A methionine on a helix of ferrous iron transport protein A, from Bacillota, marks the target site, beside a strand flanked by charged side chains. The binder is a 75-residue minibinder. All structures and binding effects described here are computed, and none is measured.

Target: MSIGQAAQLSKNIPQHIDKKGDSLLLDLKPGVESKITGIKTKDASIIKKMMAMGVLPGMSVTIIRKFPSVVFKVGNTTMAVDKAIAKCIEVKE

Starting binder: SNFPYLEMLKEFFSDPRYPIYRRVRKSGKPTVVAFDKKKDLVSLKFFKSRKARRRFRRKNRDRYEFLVLGADDLQ

Initially, the binder's first two helices cover target M51 and its neighbors, while its second strand pairs with target I39 and T41. Each step is compared with the parent sequence, the best design so far.

## Step 1: position 40

The mutation is D to F at position 40. Binder D40 shares a backbone hydrogen bond with target T41, and both packs and forms a salt bridge with target K42. Predicted binding declines sharply, and no reliable pose emerges. Losing the charge pair may contribute in this background.

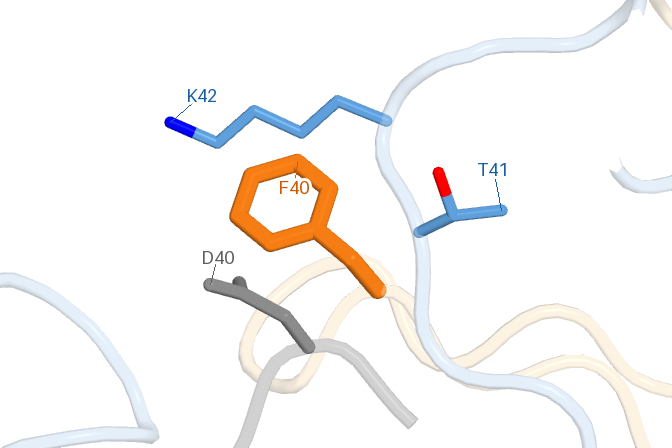
D to F at position 40 near target T41 and K42, with the old side chain gray, the new one orange and target residues blue. These views use one predicted model apiece and draw its polar contacts as dashes; the discussion ignores those that don't recur across predictions.

## Step 2: positions 40, 41 and 44

D to F at position 40 is combined with L to V at position 41 and L to M at position 44. Binder D40 engages target T41 and K42, L41 lies against G38, I39, K40 and E90, and L44 rests on P57. Computationally, this variant compares unfavorably with the parent sequence.

The pose shifts. Binder F40 lacks the salt bridge, V41 reaches only target G38 and K40, and M44 keeps P57. The mutations' separate contributions are unresolved.

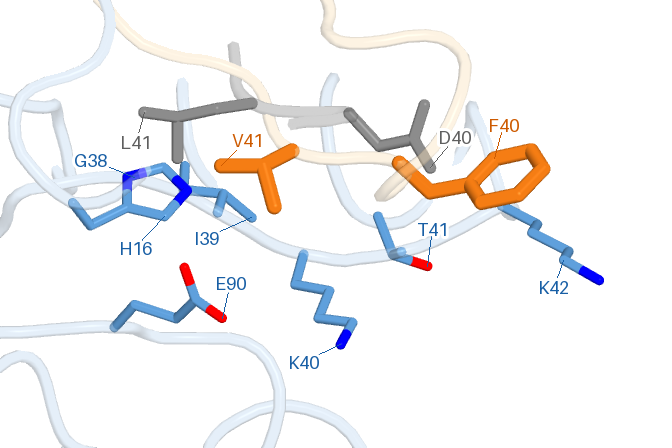
L to V at position 41 and D to F at position 40, with target G38 through K42 and E90.

## Step 3: positions 12, 44 and 63

This step makes F to Y at position 12, L to Y at position 44 and R to K at position 63. Binder F12 touches target K48 and M51, L44 touches P57, and R63 has no lasting contact. The predicted change in binding is a large decrease. Without a dependable pose, no single cause can be identified.

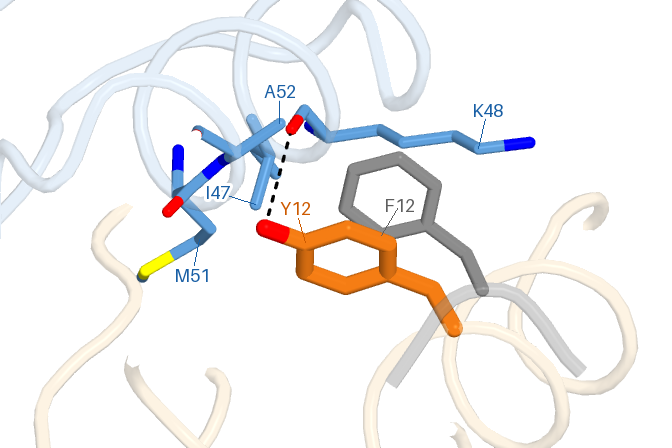
F to Y at position 12, with target I47, K48, M51 and A52.

## Step 4: position 43

Binder S43 only grazes target T37, G38 and P57. With S to I at position 43, the binder is expected to bind less strongly. Binder I43 brushes target T37 alone, and among other changes, Y18 leaves target A52 and I20 leaves M51. A branched side chain may fit poorly here.

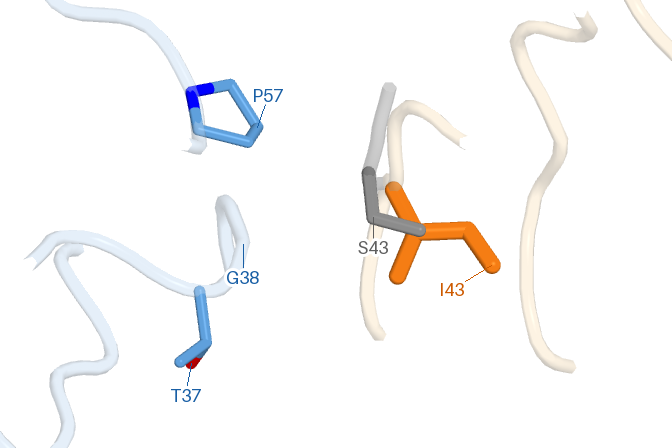
S to I at position 43, with target T37, G38 and P57.

## Step 5: positions 12, 40 and 44

Here F to M at position 12, D to F at position 40 and L to M at position 44 are examined. The original residues contact target K48 and M51, T41 and K42, and P57, respectively. Modelled binding is greatly enhanced, and this variant becomes the parent sequence.

Both methionines retain their predecessors' partners. Binder F40 keeps the backbone hydrogen bond and packs against target T41 and K42. Binder Y5 and M8 gain target I47, and L9 moves from I47 to M51. Flexible M12 may let the helix settle differently, but the gain belongs to the combination, since F40 alone fares poorly.

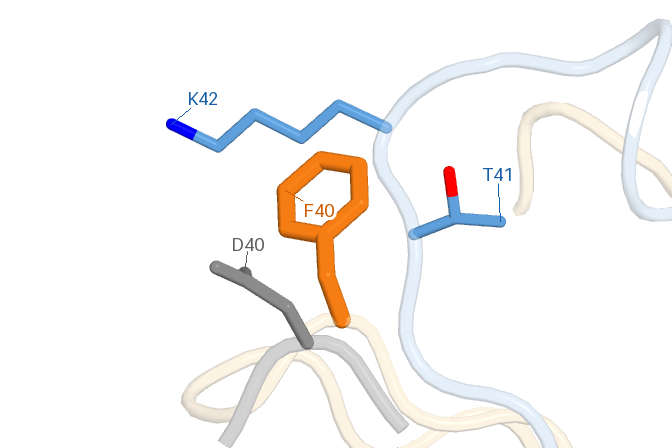
D to F at position 40, with target T41 and K42.

## Step 6: position 26

The mutation is K to A at position 26, a second-helix residue without persistent target contact. The variant is a weaker predicted binder than the parent sequence. A26 also makes no steady contact, while binder F40 stops packing on target T41 and Y5 gains K42. Any effect is probably indirect.

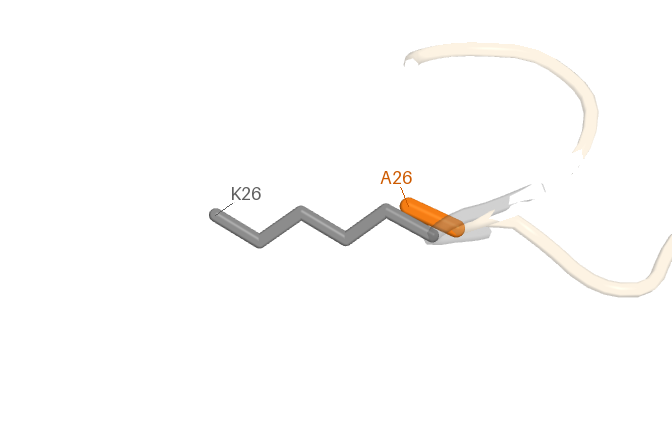
K to A at position 26, with no target residue close enough to draw.

## Step 7: position 51

Binder K51, in the third helix, likewise makes no stable target contact. Introducing K to A at position 51 brings a decline in predicted binding. The alanine gains no partner, and binder F40 again loses its packing on target T41. The contacts do not explain the connection.

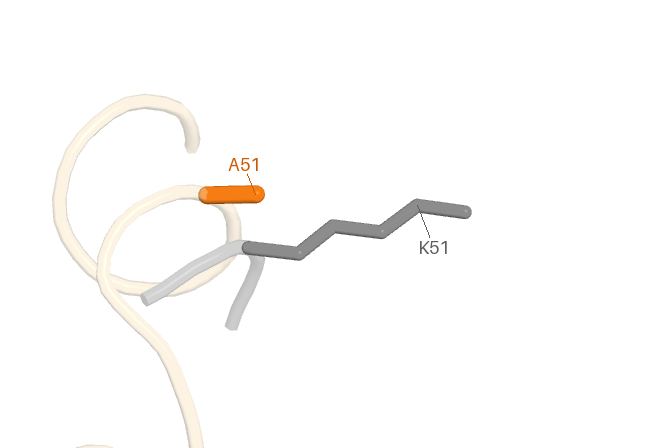
K to A at position 51, with no target residue near enough to show.

## Step 8: position 12

The mutation is M to I at position 12, where the methionine meets target K48 and M51. In the computation, the variant compares very unfavorably with the parent sequence. The pose moves, and binder I12 keeps only target K48. Binder L9 also loses target M51, although F13 gains it. Isoleucine, shorter and branched near the backbone, probably lacks the necessary reach.

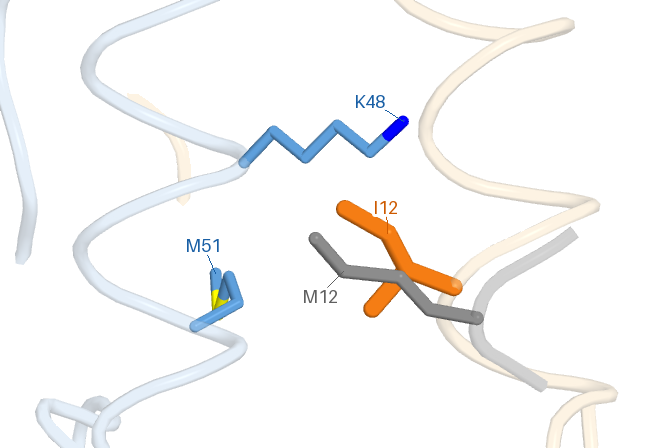
M to I at position 12, with target K48 and M51 and the old binder laid onto the new pose.

## Step 9: position 44

M to S at position 44 replaces the side chain covering target P57. The expected change in binding is a steep decrease, and no credible pose is found. Serine is probably too small and polar to cover the proline ring.

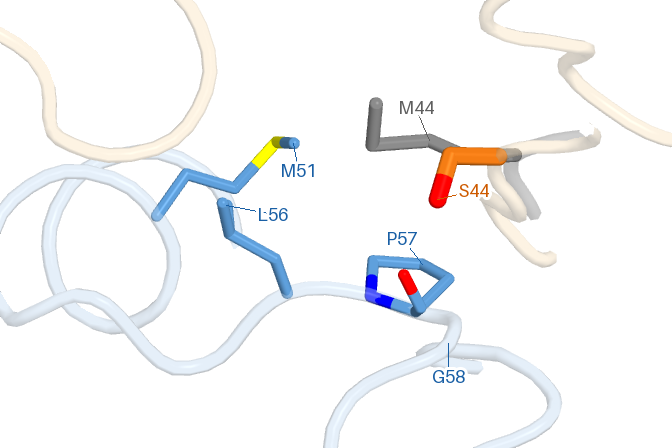
M to S at position 44, laid onto the parent's pose, with target M51, L56, P57 and G58.

## Step 10: position 43

Binder S43 sits at the fringe of target T37, G38 and P57. Given S to T at position 43, the binder is predicted to hold the target less tightly. Binder T43 hydrogen-bonds to the backbone of target T37, but F40 loses its backbone bond to T41 and L41 loses I39. As with isoleucine, branching may disturb the fit.

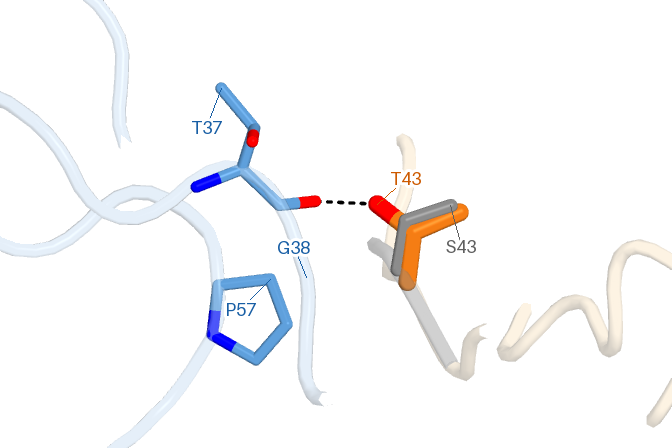
S to T at position 43, with target T37, G38 and P57.

## Step 11: positions 5, 20 and 43

This step examines Y to H at position 5, I to K at position 20 and S to A at position 43. Binder Y5 hydrogen-bonds to the backbone of target T41 and touches A44 and I47. Binder I20 contacts target L56, and S43 is peripheral. Computed binding is greatly diminished, with no trustworthy pose. Lost nonpolar packing is plausible, but no mutation is isolated.

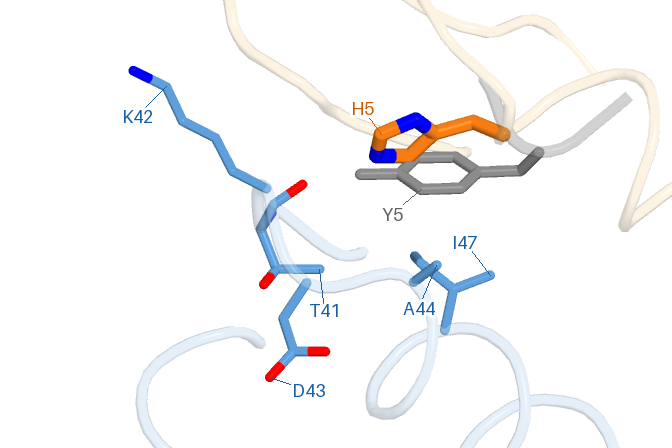
Y to H at position 5, laid onto the parent's pose, with target T41 through A44 and I47.

## Step 12: position 44

The mutation is M to Q at position 44, again opposite target P57. The variant is a far weaker predicted binder and has no reliable pose. Glutamine approximates methionine in length, so the position probably needs nonpolar character as well as reach.

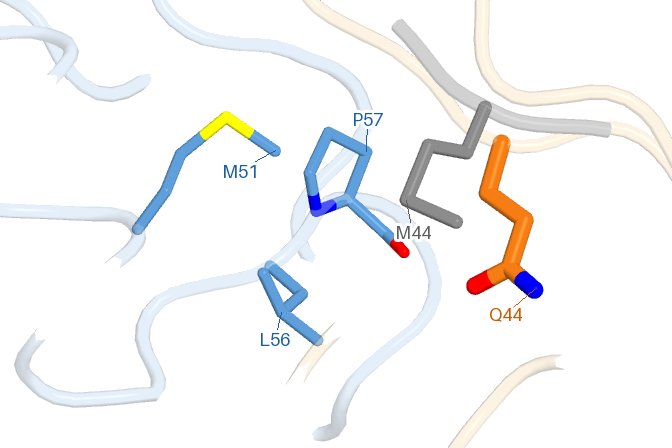
M to Q at position 44, laid onto the parent's pose, with target M51, L56 and P57.

## Step 13: position 39

In the parent sequence, binder K39 only brushes target K40. Introducing K to R at position 39 improves predicted binding, and the variant becomes the parent sequence. Binder R39 forms a salt bridge with target E90, which apparently outweighs its proximity to the like charge of target K40.

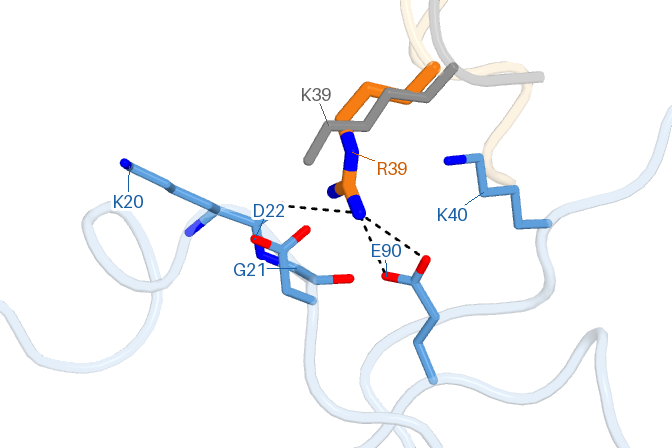
K to R at position 39, with target D22, K40 and E90.

## Step 14: position 41

L to V at position 41 shortens a side chain touching target G38, I39, K40 and E90. Computationally, the variant binds comparably to the parent sequence, which is retained. Binder V41 keeps only target G38 and K40, suggesting that the other contacts add little.

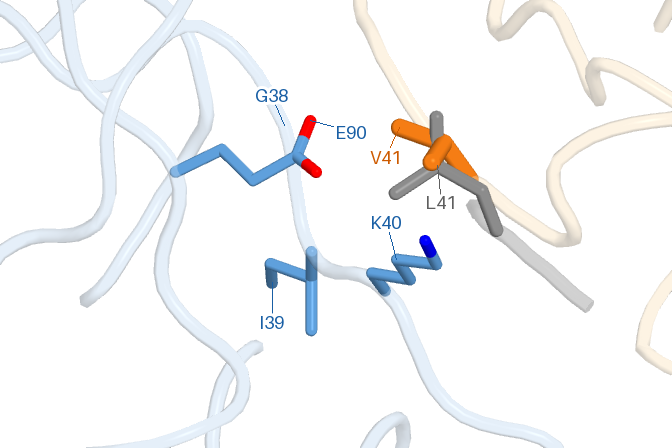
L to V at position 41, with target G38, I39, K40 and E90.

## Step 15: position 9

The mutation is L to F at position 9, where the leucine contacts target M51. The predicted change in binding is a decrease. Binder F9 touches both target I47 and M51, while binder V42 loses I47. The ring may displace existing packing.

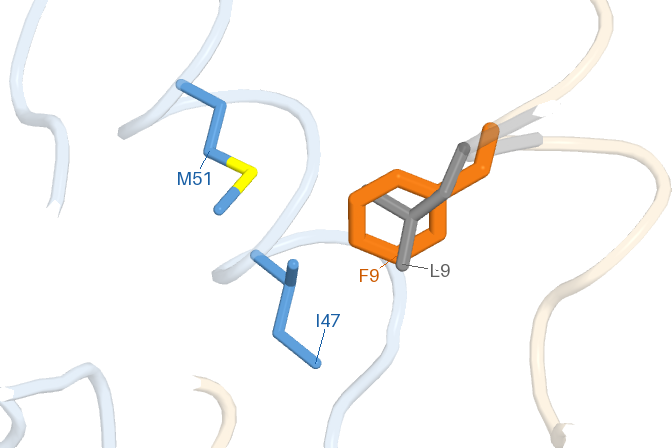
L to F at position 9, with target I47 and M51.

## Step 16: position 12

Binder M12 rests against target M51 in the parent sequence. With M to W at position 12, binding is expected to be much weaker. Binder W12 contacts target M51 and A52, but Y5 loses its hydrogen bond to T41 and M8 loses I47. The bulky ring may push the first helix out of place.

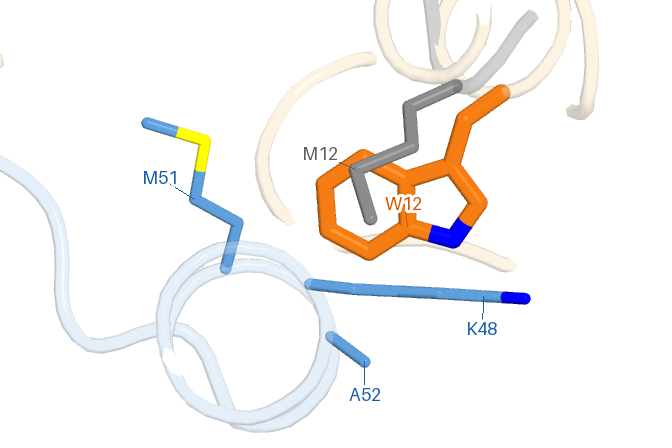
M to W at position 12, with target K48, M51 and A52.

## What the predictions favor

The best design comes from step 13 and carries M12, R39, F40 and M44. Its modelled interface is confident, and its predicted binding far exceeds that of the starting binder.

Final binder: SNFPYLEMLKEMFSDPRYPIYRRVRKSGKPTVVAFDKKRFLVSMKFFKSRKARRRFRRKNRDRYEFLVLGADDLQ

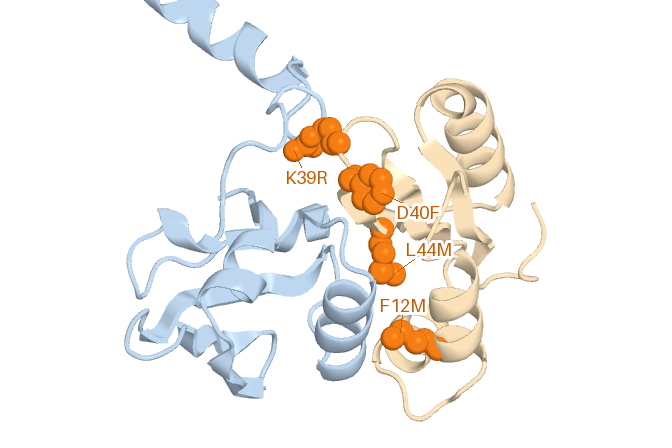
The final complex, with the target pale blue, the binder pale orange and side chains differing from the start as orange spheres.

The predictions favor nonpolar coverage of target I47 and M51, supplied by binder Y5, M8, L9, M12 and V42, with Y18, P19, I20 and R23 extending across target A52, G54, L56 and M59. Position 12 does best with flexible methionine, and position 9 prefers leucine to phenylalanine. Target P57 calls for a nonpolar partner, such as methionine, at binder position 44.

Along the strand, they favor backbone pairing of binder positions 40 and 42 with target T41 and I39, and arginine at binder position 39 facing target E90. Position 41 accepts leucine or valine, while F40 is supported only together with M12 and M44. They disfavor isoleucine or tryptophan at binder position 12, branching at 43, polar residues at 44, and alanine in place of the lysines at 26 and 51.